User: The target is the bacterial protein YjcQ.

Target sequence: MTKQEWKLLKEIREVKQLDPSDQSKYWNNKFEKATSEEDSNLREIFKSLEKNNYINVFWADNIPYTLTLTDKGQSYNYFREHLKSSVTAIIKWIFSILSN

Starting binder sequence: QRLIKLSDYKEYLRSLLRIVQERNGEEVDYNLNEDDDDYDYDYEELEDADVEVSEEDFRNIEEFARRSSASEFLDLARFILRRQRRRIRRARQ

In silico complex, binder last:
């Protein structure tokens, strides 16, 4: 997951706390204010999050009307996942040194 | 994608609402203009405007209708029409 995808996932979690009618209004407003480039980028991120099973999106009139978070989308932590990567790299480096 | 009149799109949505109501035994208000501002009396001027609707939009709307209550479908229909009326008004400025 990229930082941009993580930022949108957090935004989705925050918006999910609103009443259902306010959620669709929020996304409608966001897309209405977006430039063409911002619009395209947002749609790619929504599609990526759905493809990787973080969210489910129902599109109405090309706007996210109903969003749900999967268990994966609710529990994902970007910093924890990148910390695992760093620890693995450190461990491999240590073994590289030890194998004279 | 298809260009259709707003009035035709509204009748399409209304026909689906009736199907949902009959299937579920529900009674709901057919007023698809209710969520607009009371001071906006140009509804008839907008009905001849063209709107662009994709085949995906039709499929998604029909999928929603198959699974929703009449109240839920009415809310979707009003959301869609309010967006389209706003787009038409902005284009005419």
């Amino acid at each position: 997951m990229t930082k941009q995808e993580w930022k949108l996932l957090k935004e989705i979690r925050e918006v999910k706390q609103l009443d259902p009618s306010d959620q669709s209004k929020y996304w409608n407003n966001k897309f209405e204010k977006a430039t063409s480039e911002e619009d395209s980028n947002l749609r790619e991120i929504f599609k990526s999050l759905e493809k990787n099973n973080y969210i489910n999106v129902f599109w109405a009139d090309n706007i996210p009307y109903t969003l749900t978070l999967t268990d994966k989308g609710q529990s994902y932590n970007y910093f924890r996942e990148h910390l695992k990567s760093s620890v693995t790299a450190i461990i491999k480096w240590i073994f590289s040194i030890l194998s004279n | 994608q298809r260009l259709i009149k707003l009035s035709d799109y509204k009748e399409y949505l209304r026909s689906l609402l009736r199907i949902v109501q009959e299937r579920n035994g529900e009674e709901v208000d057919y007023n698809l203009n209710e969520d607009d501002d009371d001071y906006d009396y140009d509804y008839e001027e907008l009905e001849d405007a063209d709107v662009e609707v994709s085949e995906e939009d039709f499929r998604n709307i029909e999928e929603f209708a198959r699974r929703s209550s009449a109240s839920e479908f009415l809310d979707l229909a009003r959301f869609i029409l309010r967006r389209q009326r706003r787009r038409i008004r902005r284009a005419r400025q």

All structures and binding effects here are computed estimates that only experiments could confirm.

Does N60Y+R82Q+R86Y leave the binder's affinity intact?

Reply: No, predicted affinity drops. In the starting design, N60 on the binder's second helix rests against target F58 and hydrogen-bonds to the backbone of target W59. On the third helix, R86 forms a salt bridge with target E32, while R82 only grazes target K25. The variant has no reliable pose. Tyrosine may be too bulky at 60 and lacks the charge for a salt bridge at 86, but the swaps cannot be judged separately. The starting design remains the template, the best so far on which each trial builds.

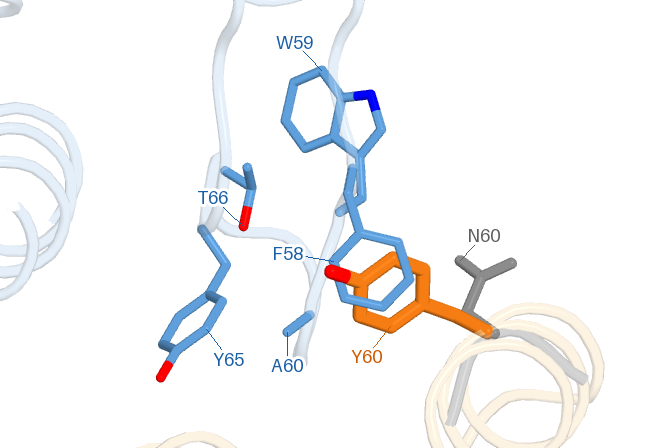
N60Y overlaid on the earlier pose, with the old side chain gray, the new one orange, and target residues including F58, W59 and Y65 blue. In every panel, a dashed line is a polar contact in that particular model; the text counts only contacts that most of the models share.

User: Is the E11A+F64Y+R86K variant worse at binding than the template?

Reply: No, it is predicted to be better, and it becomes the template. On the second helix, F64 lay against target F58 and Y65, whereas Y64 keeps an aromatic ring on F58 only. K86 preserves the positive charge and the salt bridge to target E32. Position 11, on the first helix, has no lasting target contact before or after. These contacts don't explain the gain, and no single swap can claim it.

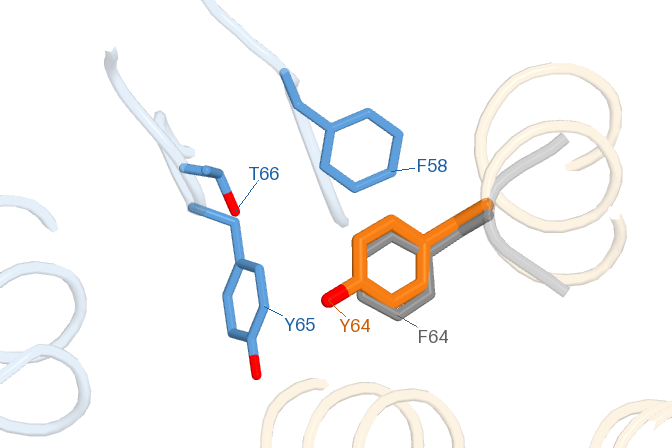
F64Y beside target F58, Y65 and T66.

User: I'd welcome your opinion on whether F79Q+R83M pushes affinity up or down.

Reply: Down, and steeply, according to the prediction. Both positions are on the binder's third helix. F79 nestles among target S24, N28, I63 and Y65. R83 hydrogen-bonds to target N28, lies along N28, D61 and I63, and forms a salt bridge with D61. The variant cannot be placed with confidence. Glutamine gives up the ring and methionine the charge, and either loss could be responsible.

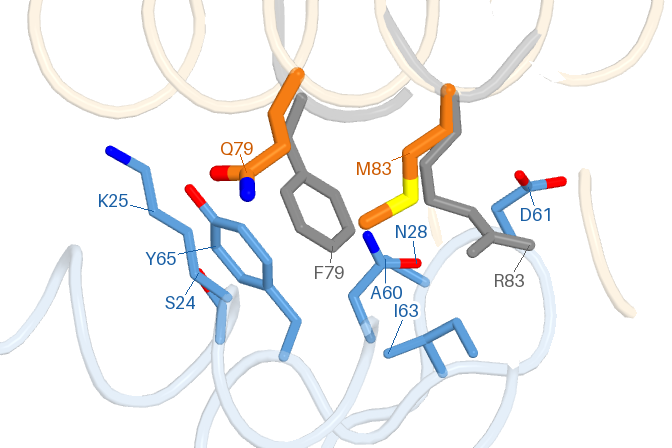
F79Q+R83M overlaid on the earlier pose, near target S24, N28, D61, I63 and Y65.

User: What does D75P+I80E do to the binder's affinity?

Reply: It lowers predicted affinity sharply, leaving no dependable pose. The original residues make only glancing contacts, D75 with target Y65 and I80 with target D61. However, proline may disrupt the third helix, and glutamate may bring a negative charge near the acidic D61. This trial cannot separate those possibilities.

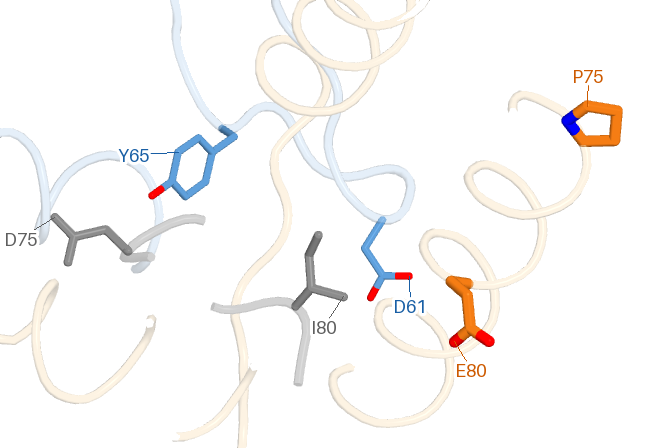
D75P+I80E overlaid on the earlier pose, near target D61 and Y65.

User: Does R67G leave affinity intact?

Reply: Yes, predicted affinity is about the same. R67, on the binder's second helix, just brushes target F58, and glycine makes no persistent contact. The arginine therefore seems to contribute little. With no clear gain, the template keeps R67.

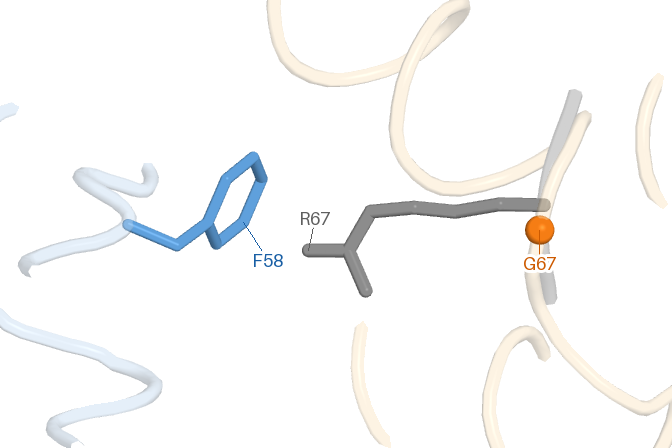
R67G near target F58.

User: Is the F79W variant a worse binder than the template?

Reply: Yes, it is predicted to be worse. Phenylalanine fits against target S24, N28, I63 and Y65, but with tryptophan the binding pose becomes uncertain. Aromatic character alone is apparently not enough, and the larger ring system may fit this site poorly. F79 stays.

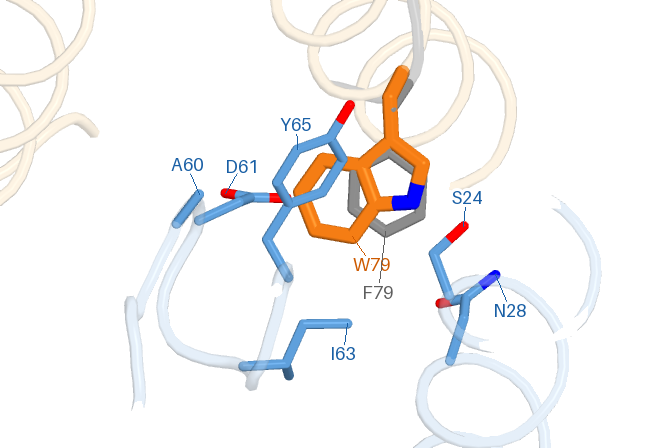
F79W among target S24, N28, I63 and Y65.

User: Would you expect N60L to push affinity up or down?

Reply: Down, by a large predicted margin, with no trustworthy pose. N60 both touches target F58 and hydrogen-bonds to the backbone of target W59. Leucine is similar in size and could in principle pack on a ring, but its side chain cannot hydrogen-bond. That suggests the polar amide matters at this target strand.

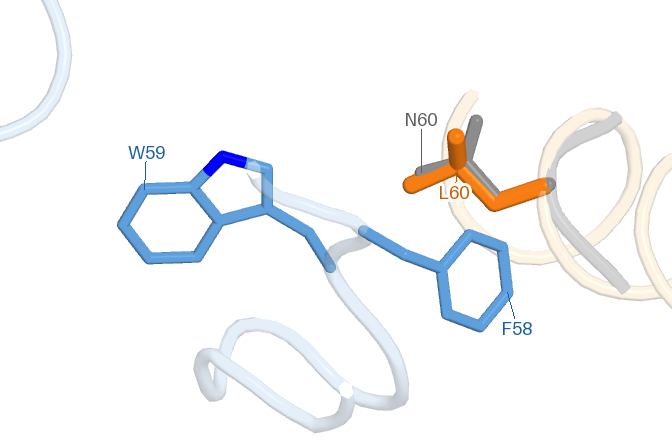
N60L overlaid on the earlier pose, beside target F58 and W59.

User: What does D50I+D57E do to affinity?

Reply: It raises predicted affinity, and both swaps enter the template. D57, on the binder's second helix, sat close to target D61, one negative charge beside another. E57 instead packs against target A60 and hydrogen-bonds to the backbone of D61, although binder Q84 loses its hydrogen bond to D61. Position 50, in a binder strand, has no regular target contact either way. Glutamate's longer reach is a plausible cause, but this trial does not isolate it.

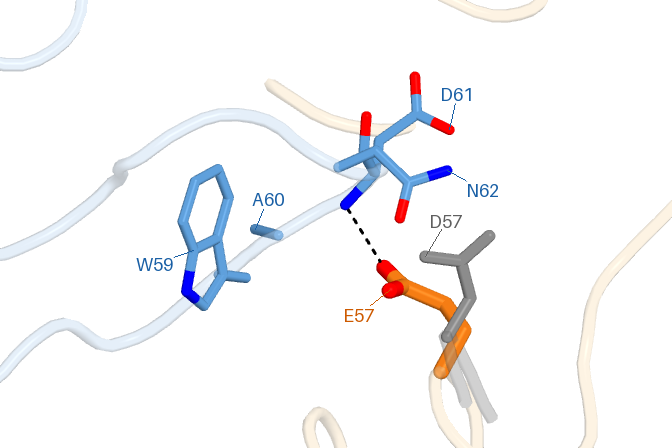
D57E beside target W59, A60, D61 and N62.

User: Does affinity survive F79M+R83Y intact?

Reply: No, predicted affinity falls a long way, and no convincing pose emerges. In the current template, F79 contacts target S24, N28, A60, I63 and Y65, while R83 hydrogen-bonds to target N28, packs on D61 and I63, and pairs with D61's charge. Methionine is hydrophobic but has no flat ring, and tyrosine cannot make a salt bridge. Either swap, or both, may account for the loss.

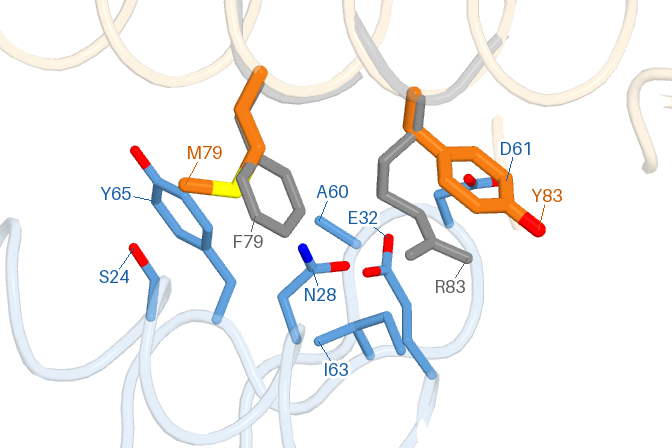
F79M+R83Y overlaid on the earlier pose, near target N28, D61, I63 and Y65.

User: Is Y64T worse at binding than the template?

Reply: Yes, far worse in the prediction, with no well-defined pose. Binder Y64 lies against target F58. Threonine keeps a hydroxyl, but it is much shorter and less suited to a helix. Since both phenylalanine and tyrosine pack here, the ring is probably what counts.

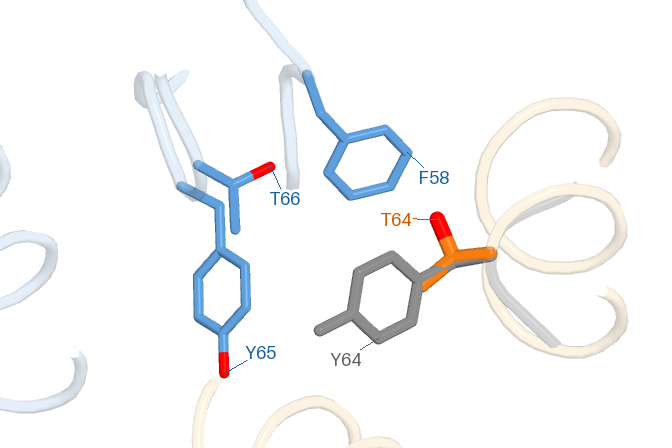
Y64T overlaid on the earlier pose, near target F58, Y65 and T66.

User: In your view, does N60V move affinity up or down?

Reply: Down, heavily, in the computed result. The pose in which N60 meets target F58 and the W59 backbone is no longer predicted with confidence. Valine, like leucine, has no side-chain hydrogen-bonding group, and its branching near the backbone may also strain the helix. A smaller hydrophobic residue seems no substitute for the amide.

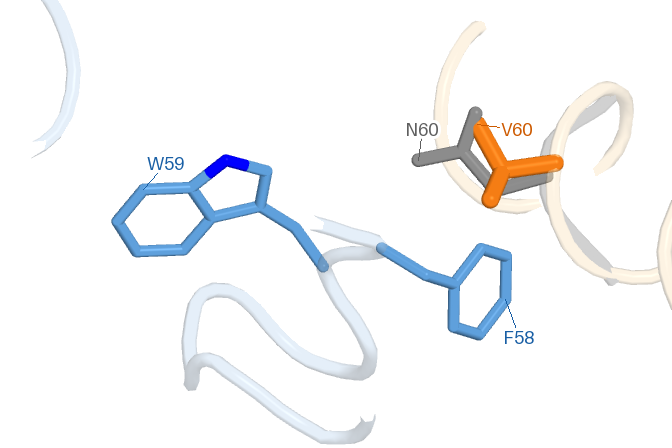
N60V overlaid on the earlier pose, beside target F58 and W59.

User: What does N60L+L76F do to affinity?

Reply: It lowers predicted affinity greatly and yields no credible pose. L76, on the binder's third helix, packs against target F58 and Y65, and its backbone hydrogen-bonds to Y65. Phenylalanine might crowd those rings. But N60L, which removes the amide that bonds to target W59, already causes a large loss alone. All that can be said of L76F is that it does not rescue it.

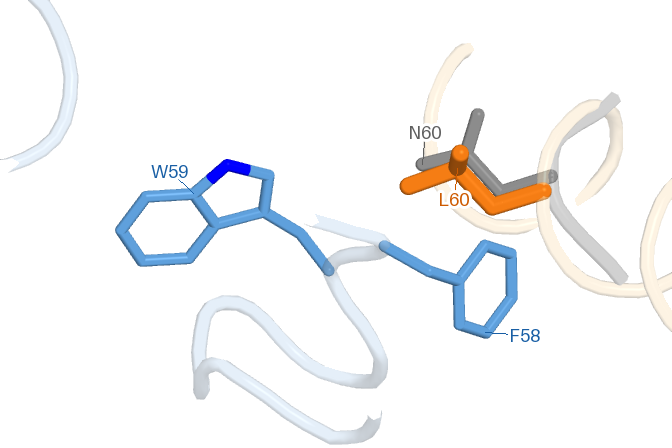
N60L overlaid on the earlier pose, next to target F58 and W59.

User: Does E47D leave the binder's affinity intact?

Reply: Predicted affinity actually increases, so D47 joins the template. The swap shortens an acidic side chain in a binder loop, and neither version makes sustained contact with the target. The contacts offer no explanation, though an effect on the loop's shape is possible.

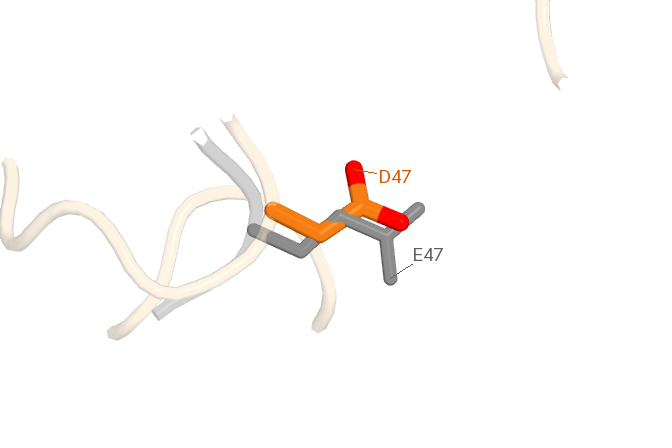
E47D, with no target residue close enough to draw.

User: Is the E57D variant worse at binding than the template?

Reply: Yes, it is predicted to be worse, so E57 stays. Reverting to aspartate loses the packing on target A60 and the hydrogen bond to the D61 backbone, and puts like charges close together again. Binder Q84 regains its hydrogen bond to target D61, which apparently does not compensate. This single swap supports the idea that glutamate's extra length helped in D50I+D57E.

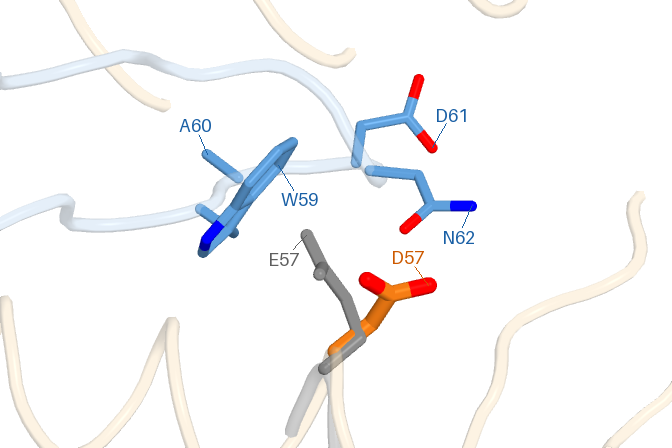
E57D beside target W59, A60, D61 and N62.

User: I'd like your opinion on whether R87L sends affinity up or down.

Reply: Down, the prediction says. R87, on the binder's third helix, forms a salt bridge with target D61, whereas leucine makes no steady contact. Binder R83 gains packing on target N28, and binder Q84 a hydrogen bond to D61, yet these seem not to replace the charge pair. R87 is kept.

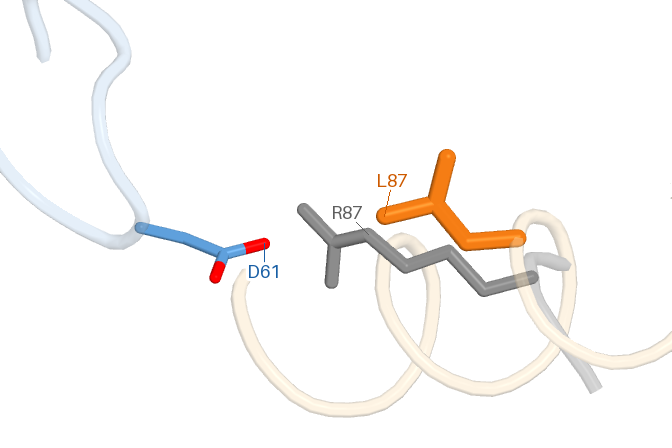
R87L near target D61.

User: What does L16Q do to affinity for the target?

Reply: It raises predicted affinity and is carried forward. A polar side chain replaces a hydrophobic one on the binder's first helix, and neither has a lasting contact with the target. Any benefit is presumably indirect, since the contacts don't account for it.

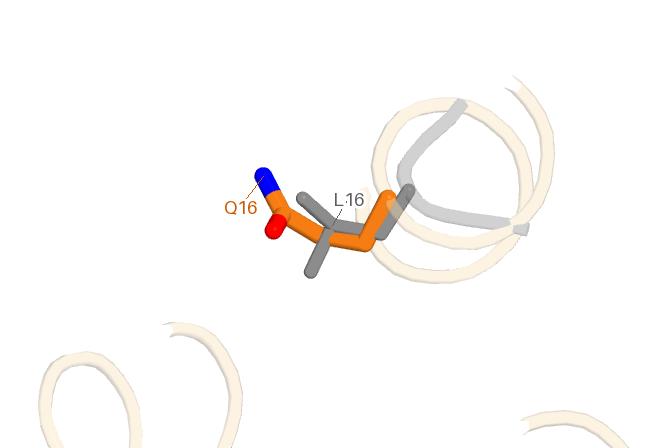
L16Q, with no target residue near enough to show.

User: Which design is best overall, and what does this target want from a binder?

Reply: The best carries E11A+L16Q+E47D+D50I+D57E+F64Y+R86K. It is predicted to bind far better than the starting design, with a confidently modelled interface.

Final binder sequence: QRLIKLSDYKAYLRSQLRIVQERNGEEVDYNLNEDDDDYDYDYEELDDAIVEVSEEEFRNIEEYARRSSASEFLDLARFILRRQRKRIRRARQ

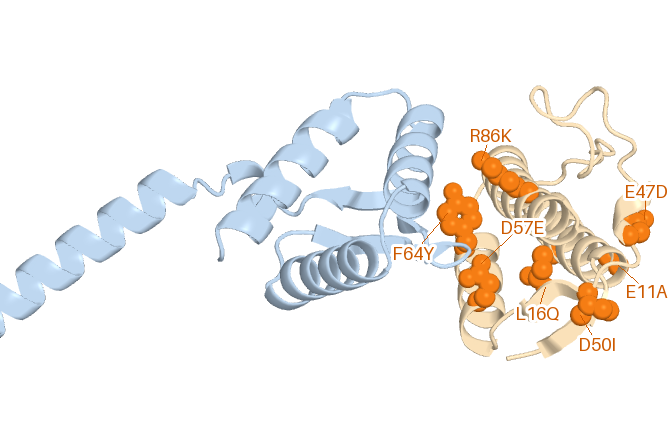
The whole final complex, with the target pale blue, the binder pale orange, and side chains that differ from the start as orange spheres.

The predictions favor a binder whose second and third helices cover the target's F58 to Y65 stretch and reach its helical residues S24, N28 and E32. On the binder's second helix, they favor glutamate at 57 to reach the target's D61 backbone, asparagine at 60 to bond to the W59 backbone, and an aromatic ring at 64 against F58.

On the third helix, the favored design keeps L76 against target F58 and Y65, and phenylalanine at 79 among S24, N28, A60, I63 and Y65. Positive side chains meet the target's acids, with R83 and R87 at D61 and K86 at E32. L76, R83 and position 86 are never changed alone, so their exact requirements are less certain.

The predictions argue against hydrophobic replacements for N60, aspartate at 57, a small residue like threonine at 64, tryptophan at 79, and removing the charge at 87. Changing F79 and R83 together is also disfavored, as is pairing proline at 75 with glutamate at 80.